Scientist: The target is a VOC domain-containing protein.

Target sequence: MIRKIDHVGVAVKSLEEAVKTYEALGFGVEEIEEVAEQKVRVAMLPAGESRVELLEATSEDSAIAKFISSRGEGIHHIAVNVENIEEALNKAKEAGLRLIDEKPRVGAGGKKVAFVHPKSTHGVLLEFVEG

Starting binder sequence: QLRLSEEALDEIADAFRDALREVAGESEDPPFAVWYDEDTNILDVFFTFRGYLLWYAFNLNEGIEDEDEIIELATDAVRSQ

The structures and binding outcomes here are all computed, with no measured affinities behind them.

The first trial makes two edits in the binder's third strand, Phe58Glu and Asn59Met. What happens?

Colleague: The modelled interaction gets weaker, and the variant has no reliable placement on the target. Binder Phe58 only grazes target Ser70, while binder Asn59 rests against that serine and hydrogen-bonds with it. Methionine lacks asparagine's polar amide, and glutamate puts a charge in place of a hydrophobic ring. Either could be responsible, so the starting design stays.

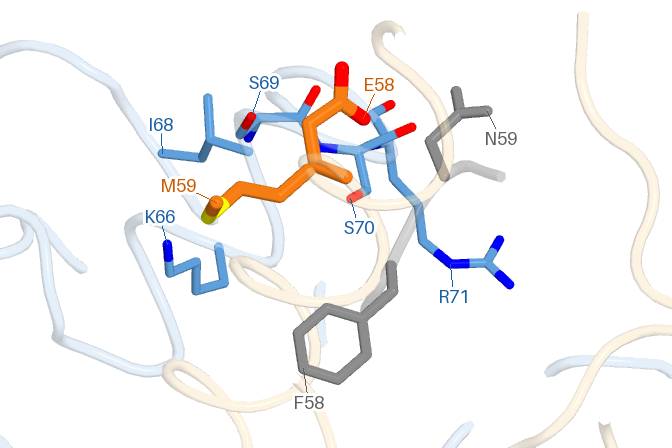
Phe58Glu and Asn59Met near target Ser70 and Arg71, overlaid on the earlier pose, with old side chains gray, new ones orange and target residues blue. In every panel, a dashed line is a polar contact in that particular model; the text counts only contacts that most of the models share.

Scientist: What about Asp44Glu, in the second strand?

Colleague: Predicted binding weakens, and the binder's position becomes uncertain. Its Asp44 forms a salt bridge with target Arg71. Glutamate keeps the charge but is one carbon longer, which suggests that the acid's exact reach matters.

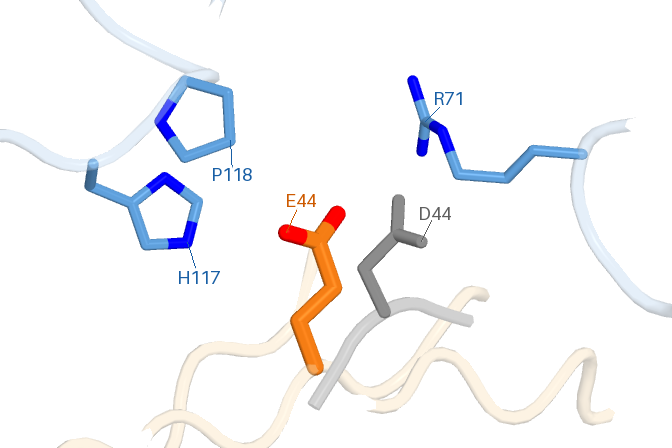
Asp44Glu with target Arg71, His117 and Pro118.

Scientist: And Leu53Tyr with Ala57Leu, both in the third strand?

Colleague: This pair also weakens the modelled interaction, leaving no dependable pose. Binder Leu53 sits on a hydrophobic patch of target Ile100, Phe115 and Leu125. Binder Ala57 lies against target Arg71, with its backbone bonded to Ser70. Tyrosine's hydroxyl may suit the patch poorly, or leucine may crowd the alanine's place; the trial cannot separate them.

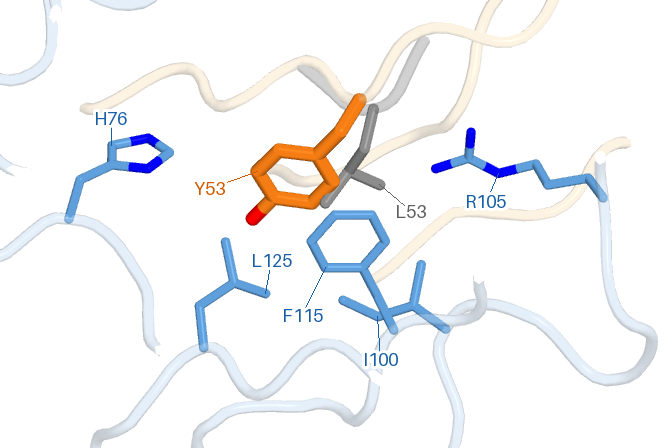
Leu53Tyr overlaid on the earlier pose, with target Ile100, Phe115 and Leu125.

Scientist: How does Thr48Ile with Trp55Tyr fare?

Colleague: The computed interaction is weaker, again without a trustworthy arrangement. In the starting binder, Thr48 on the second strand touches target Arg105, and Trp55 on the third meets target Phe67, Arg71, His76 and Leu125. Isoleucine removes a hydroxyl and adds bulk, while tyrosine changes the ring's shape and reach. Neither can be blamed individually.

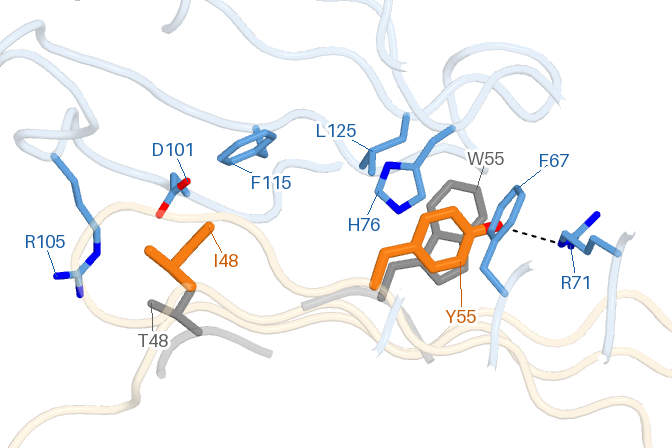
Thr48Ile and Trp55Tyr with target Phe67, Arg71, His76, Arg105 and Leu125.

Scientist: Suppose the edits are Thr48Glu and Tyr56Val.

Colleague: Binding is predicted to weaken, with no convincing pose. Glutamate could in principle pair with target Arg105, but there is no evidence that it does. Binder Tyr56, on the third strand, lies along target Ser62, Ala63 and Lys66 and hydrogen-bonds to the backbone of Asp61. Valine is short and has no hydroxyl, so losing those contacts is one plausible cause.

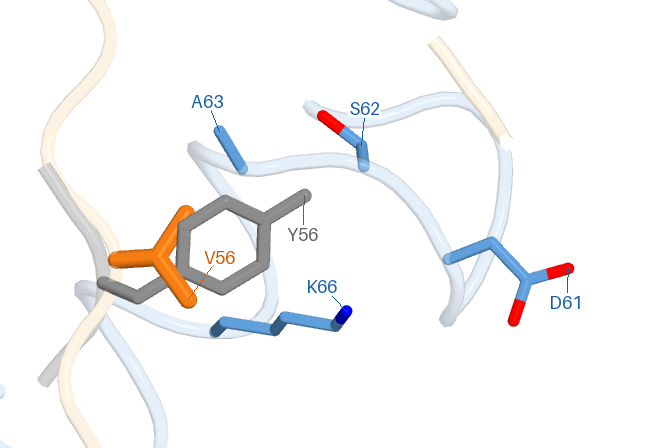
Tyr56Val with target Asp61, Ser62, Ala63 and Lys66.

Scientist: What does Trp55Arg do on its own?

Colleague: It makes the modelled interaction much stronger, and this becomes the best design so far. Arginine keeps tryptophan's contacts with target Phe67, His76 and Leu125, stops packing against Arg71, and adds a hydrogen bond to the His76 backbone. In the binder's first strand, Ala33 now meets target Ile100 and the Val34 backbone bonds to target His117. A long, flexible side chain with a hydrogen-bonding tip may let the binder seat better, apparently outweighing the nearby positive charge of target Arg71.

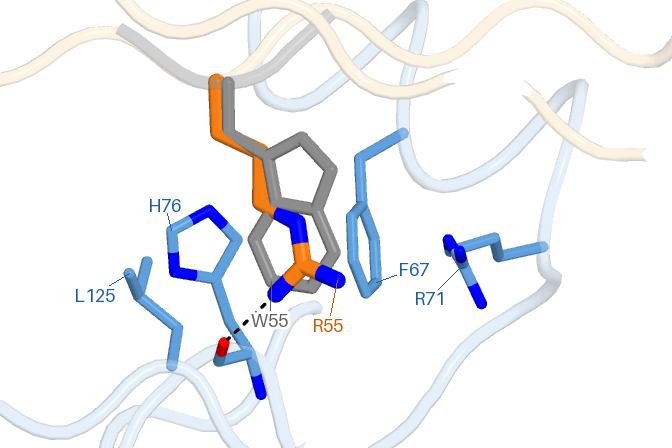
Trp55Arg with target Phe67, Arg71, His76 and Leu125.

Scientist: On that background, what about Leu53Phe and Leu54Phe?

Colleague: The predicted interaction strengthens, and both edits are carried forward. Binder Phe53 covers the same patch of target Ile100, Phe115 and Leu125 and gains a backbone hydrogen bond to Gln38. Binder Phe54 rests on that glutamine, which the leucine only brushed. Binder Thr48 now bonds to target Arg105 in place of binder Gly51, and binder Tyr52 bonds to target Glu37. The larger rings probably fill the interface better, though the credit is shared.

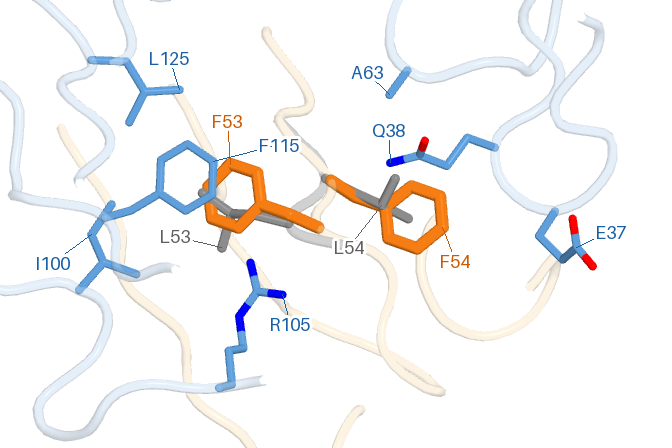
Leu53Phe and Leu54Phe with target Gln38, Ile100, Phe115 and Leu125.

Scientist: What if Phe53Leu undoes just one of those?

Colleague: Modelled binding gets weaker, so Phe53 stays. Leucine retains the backbone bond to target Gln38 and the contacts with Phe115 and Leu125, but no longer reaches Ile100. The bond from binder Tyr52 to target Glu37 also goes, and new contacts from binder Pro31 and Gly51 do not compensate. This isolates a benefit of phenylalanine, probably its fuller coverage of the patch.

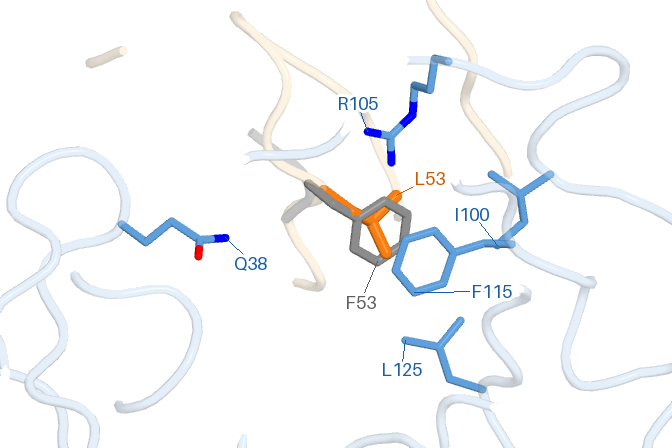
Phe53Leu with target Gln38, Ile100, Phe115 and Leu125.

Scientist: And Thr48Val?

Colleague: The computed interaction is essentially unchanged, and Thr48 is kept. Valine has a similar shape and still leans on target Arg105. It cannot make threonine's hydrogen bond, but the backbone of binder Gly51 bonds to that arginine instead, so the hydroxyl seems dispensable.

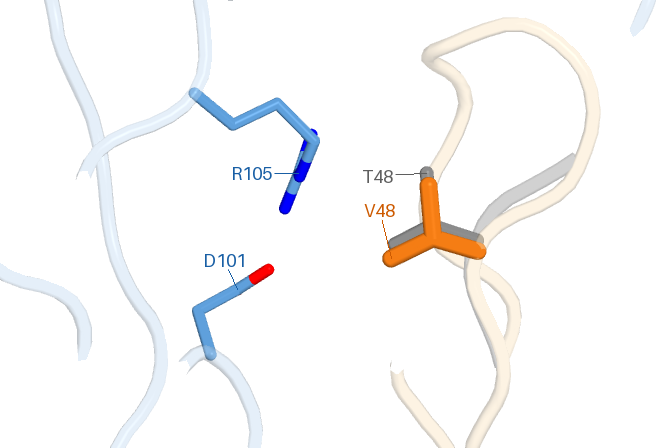
Thr48Val with target Asp101 and Arg105.

Scientist: How about Trp35Gln in the first strand with Ile42Met in the second?

Colleague: Together they make predicted binding much weaker, and no reliable pose remains. Binder Trp35 spreads across target His117, Pro118, Lys119 and Gly123, while binder Ile42 sits against target Arg71. Glutamine cannot supply tryptophan's broad, flat surface, and methionine is more flexible than isoleucine. Losing the ring is a likely cost, but its share is unknown.

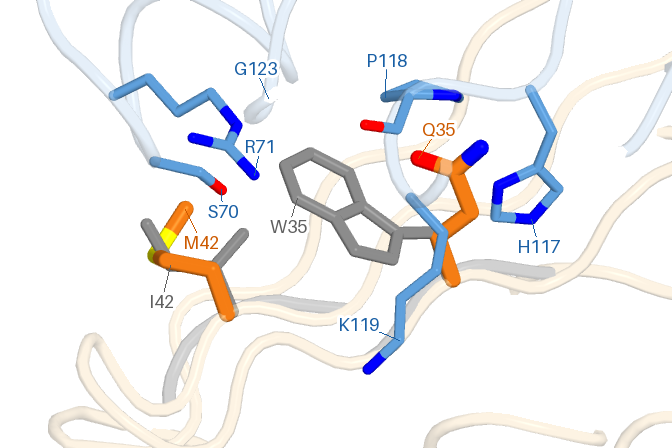
Trp35Gln and Ile42Met overlaid on the earlier pose, with target Arg71, His117, Pro118, Lys119 and Gly123.

Scientist: What comes of Pro31Thr, in the first strand?

Colleague: A stronger modelled interaction, making this the best design so far. Proline hardly reaches target Ile100 and Asp101, whereas threonine packs against both and hydrogen-bonds to Asp101. Binder Asp37 gains a salt bridge to target Arg71, which binder Ala57 also contacts. Binder Phe53 touches target Arg105, while binder Thr48 loses its bond there. A small polar side chain plausibly suits this partly hydrophobic, partly charged spot, and threonine is also comfortable in a strand.

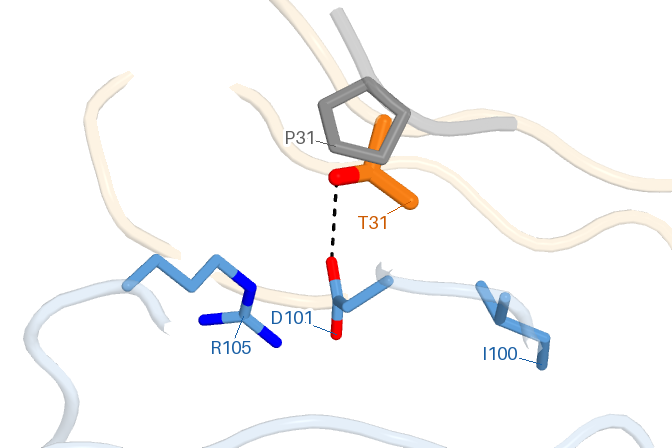
Pro31Thr with target Ile100, Asp101 and Arg105.

Scientist: What does Asp44Ser do?

Colleague: The predicted interaction weakens sharply, and the binder has no dependable placement. Serine is short and uncharged, so it cannot replace the salt bridge to target Arg71. Taken with the glutamate result, this suggests that both charge and length matter.

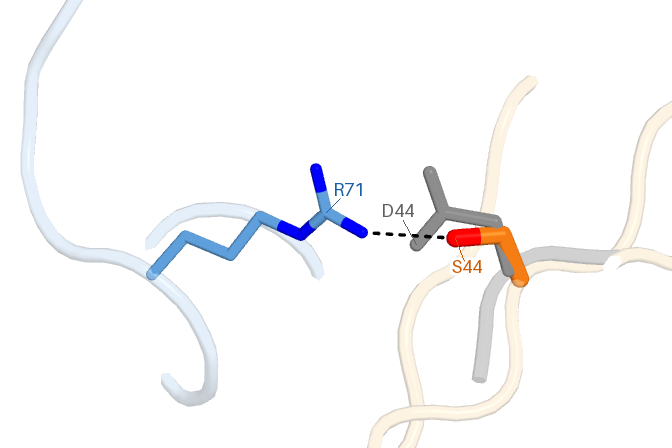
Asp44Ser with target Arg71.

Scientist: And Glu72Asp, in the binder's second helix?

Colleague: Computed binding stays about the same, and the edit is not kept. Neither residue makes lasting contact with the target, and the charge is preserved. The same difference in length that matters at binder position 44 has little effect here.

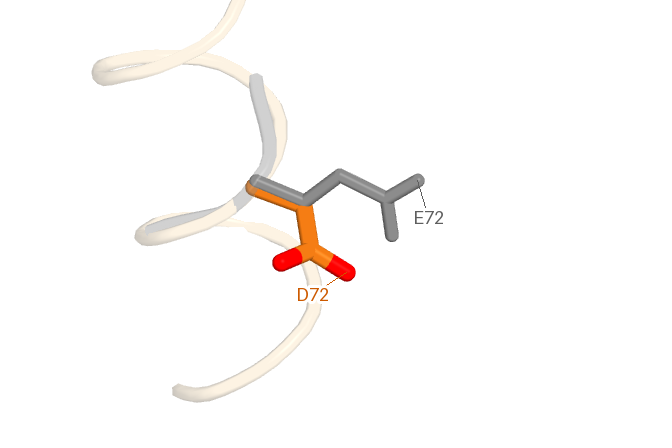
Glu72Asp, with no target residue near enough to show.

Scientist: What happens with Thr40Val, in a loop, plus Asp44Asn?

Colleague: The modelled interaction becomes far weaker. Binder Thr40 only skims target Arg71, and valine makes no steady contact. Asparagine is about aspartate's size but neutral, and the salt bridge to Arg71 fades to a glancing touch. The binder gains contacts with target Arg105, Ala108 and Phe115 while losing some with His117, Pro118 and Gly123. The missing charge is the likelier cause, given the serine result, although Thr40Val may contribute.

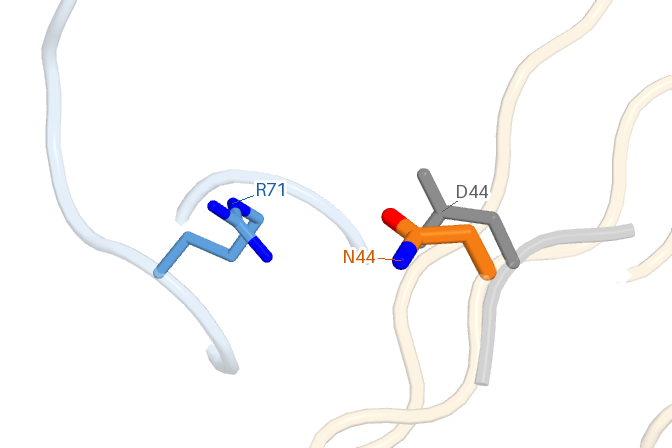
Asp44Asn with target Arg71.

Scientist: How about Phe16Val in the first helix with Asp66Thr in a loop?

Colleague: Predicted binding gets stronger, and both edits join the best design so far. Neither position holds a steady contact with the target, before or after. Binder Gly51 regains its backbone bond to target Arg105, while the bond from binder Thr31 to target Asp101 and the salt bridge from binder Asp37 to target Arg71 disappear. The contacts do not explain the gain.

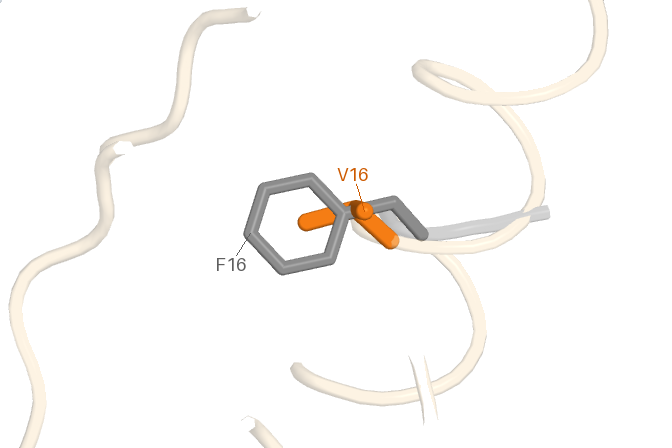
Phe16Val, with no target residue near enough to show.

Scientist: What about Tyr52Pro and Phe53Glu, in the third strand?

Colleague: They greatly weaken the computed interaction. Proline still touches target Glu37 and Gln38 but loses tyrosine's contact with Val35 and its hydrogen bond to Glu37; it may also distort the strand. Glutamate gains a salt bridge to target Arg105, yet leaves Ile100 and Leu125 and approaches the negatively charged Glu127. Binder Trp35 also loses part of its footing. The new salt bridge apparently cannot offset the combined losses.

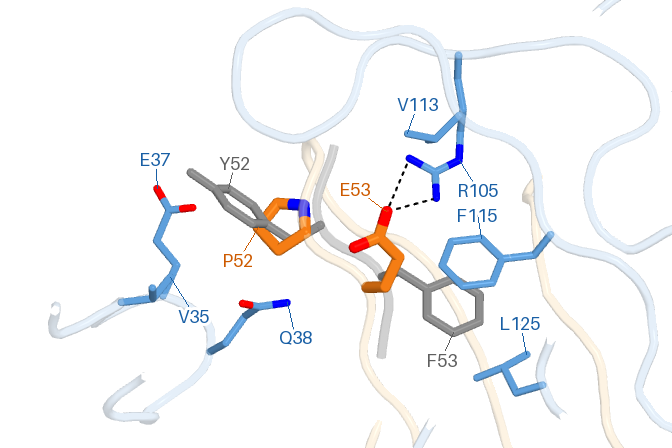
Tyr52Pro and Phe53Glu with target Val35, Glu37, Arg105, Phe115 and Leu125.

Scientist: And Phe53Leu together with Arg55Trp?

Colleague: Modelled binding is much weaker with those starting residues restored. Leucine again loses target Ile100, and tryptophan packs against target Arg71 but lacks the bond to the His76 backbone. Binder Ala33 and Val34 lose their contacts with target Ile100 and His117. This agrees with the earlier single edits, which favor Phe53 and Arg55.

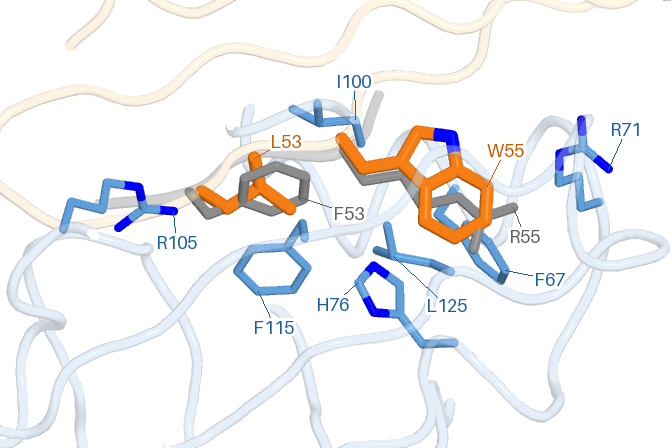
Phe53Leu and Arg55Trp with target Arg71, His76, Ile100, Phe115 and Leu125.

Scientist: Which design is best overall?

Colleague: The one carrying Phe16Val, Pro31Thr, Leu53Phe, Leu54Phe, Trp55Arg and Asp66Thr. Its predicted interaction is much stronger than the starting design's, and its interface is modelled with confidence.

Final binder sequence: QLRLSEEALDEIADAVRDALREVAGESEDPTFAVWYDEDTNILDVFFTFRGYFFRYAFNLNEGIETEDEIIELATDAVRSQ

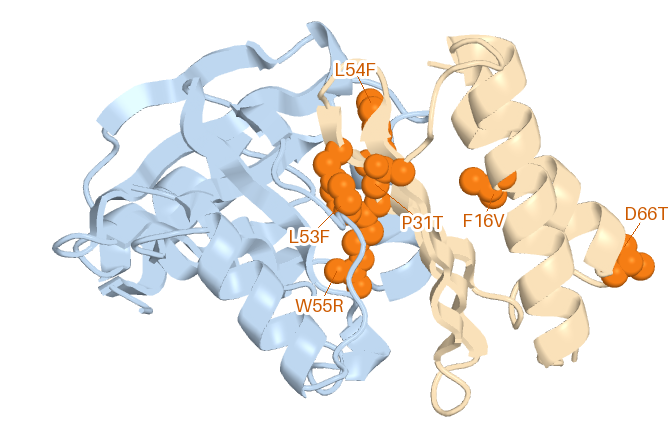
The whole final complex, with the target pale blue, the binder pale orange and side chains that differ from the start as orange spheres.

Scientist: So what does this target want from a binder?

Colleague: The predictions favor a sheet that covers its hydrophobic patch and meets the polar groups around it. Single edits give the clearest guidance. Binder position 44 favors aspartate, paired with target Arg71. Position 55 favors arginine over tryptophan, reaching the target's His76 backbone. Position 53 favors phenylalanine over leucine on target Ile100, Phe115 and Leu125, and position 31 favors threonine over proline beside target Ile100 and Asp101. Position 48 accepts threonine or valine.

Support is less direct for binder Trp35, Ile42, Tyr52, Phe54, Tyr56, Ala57 and Asn59, which change only in pairs, and for Phe46, which lies on target Ile100, Pro118 and Leu125 but is never varied. The predictions argue against lengthening or neutralizing the binder's Asp44. More tentatively, they disfavor polar groups at position 53, proline at 52, and trading the broad rings at 35 and 56 for smaller side chains.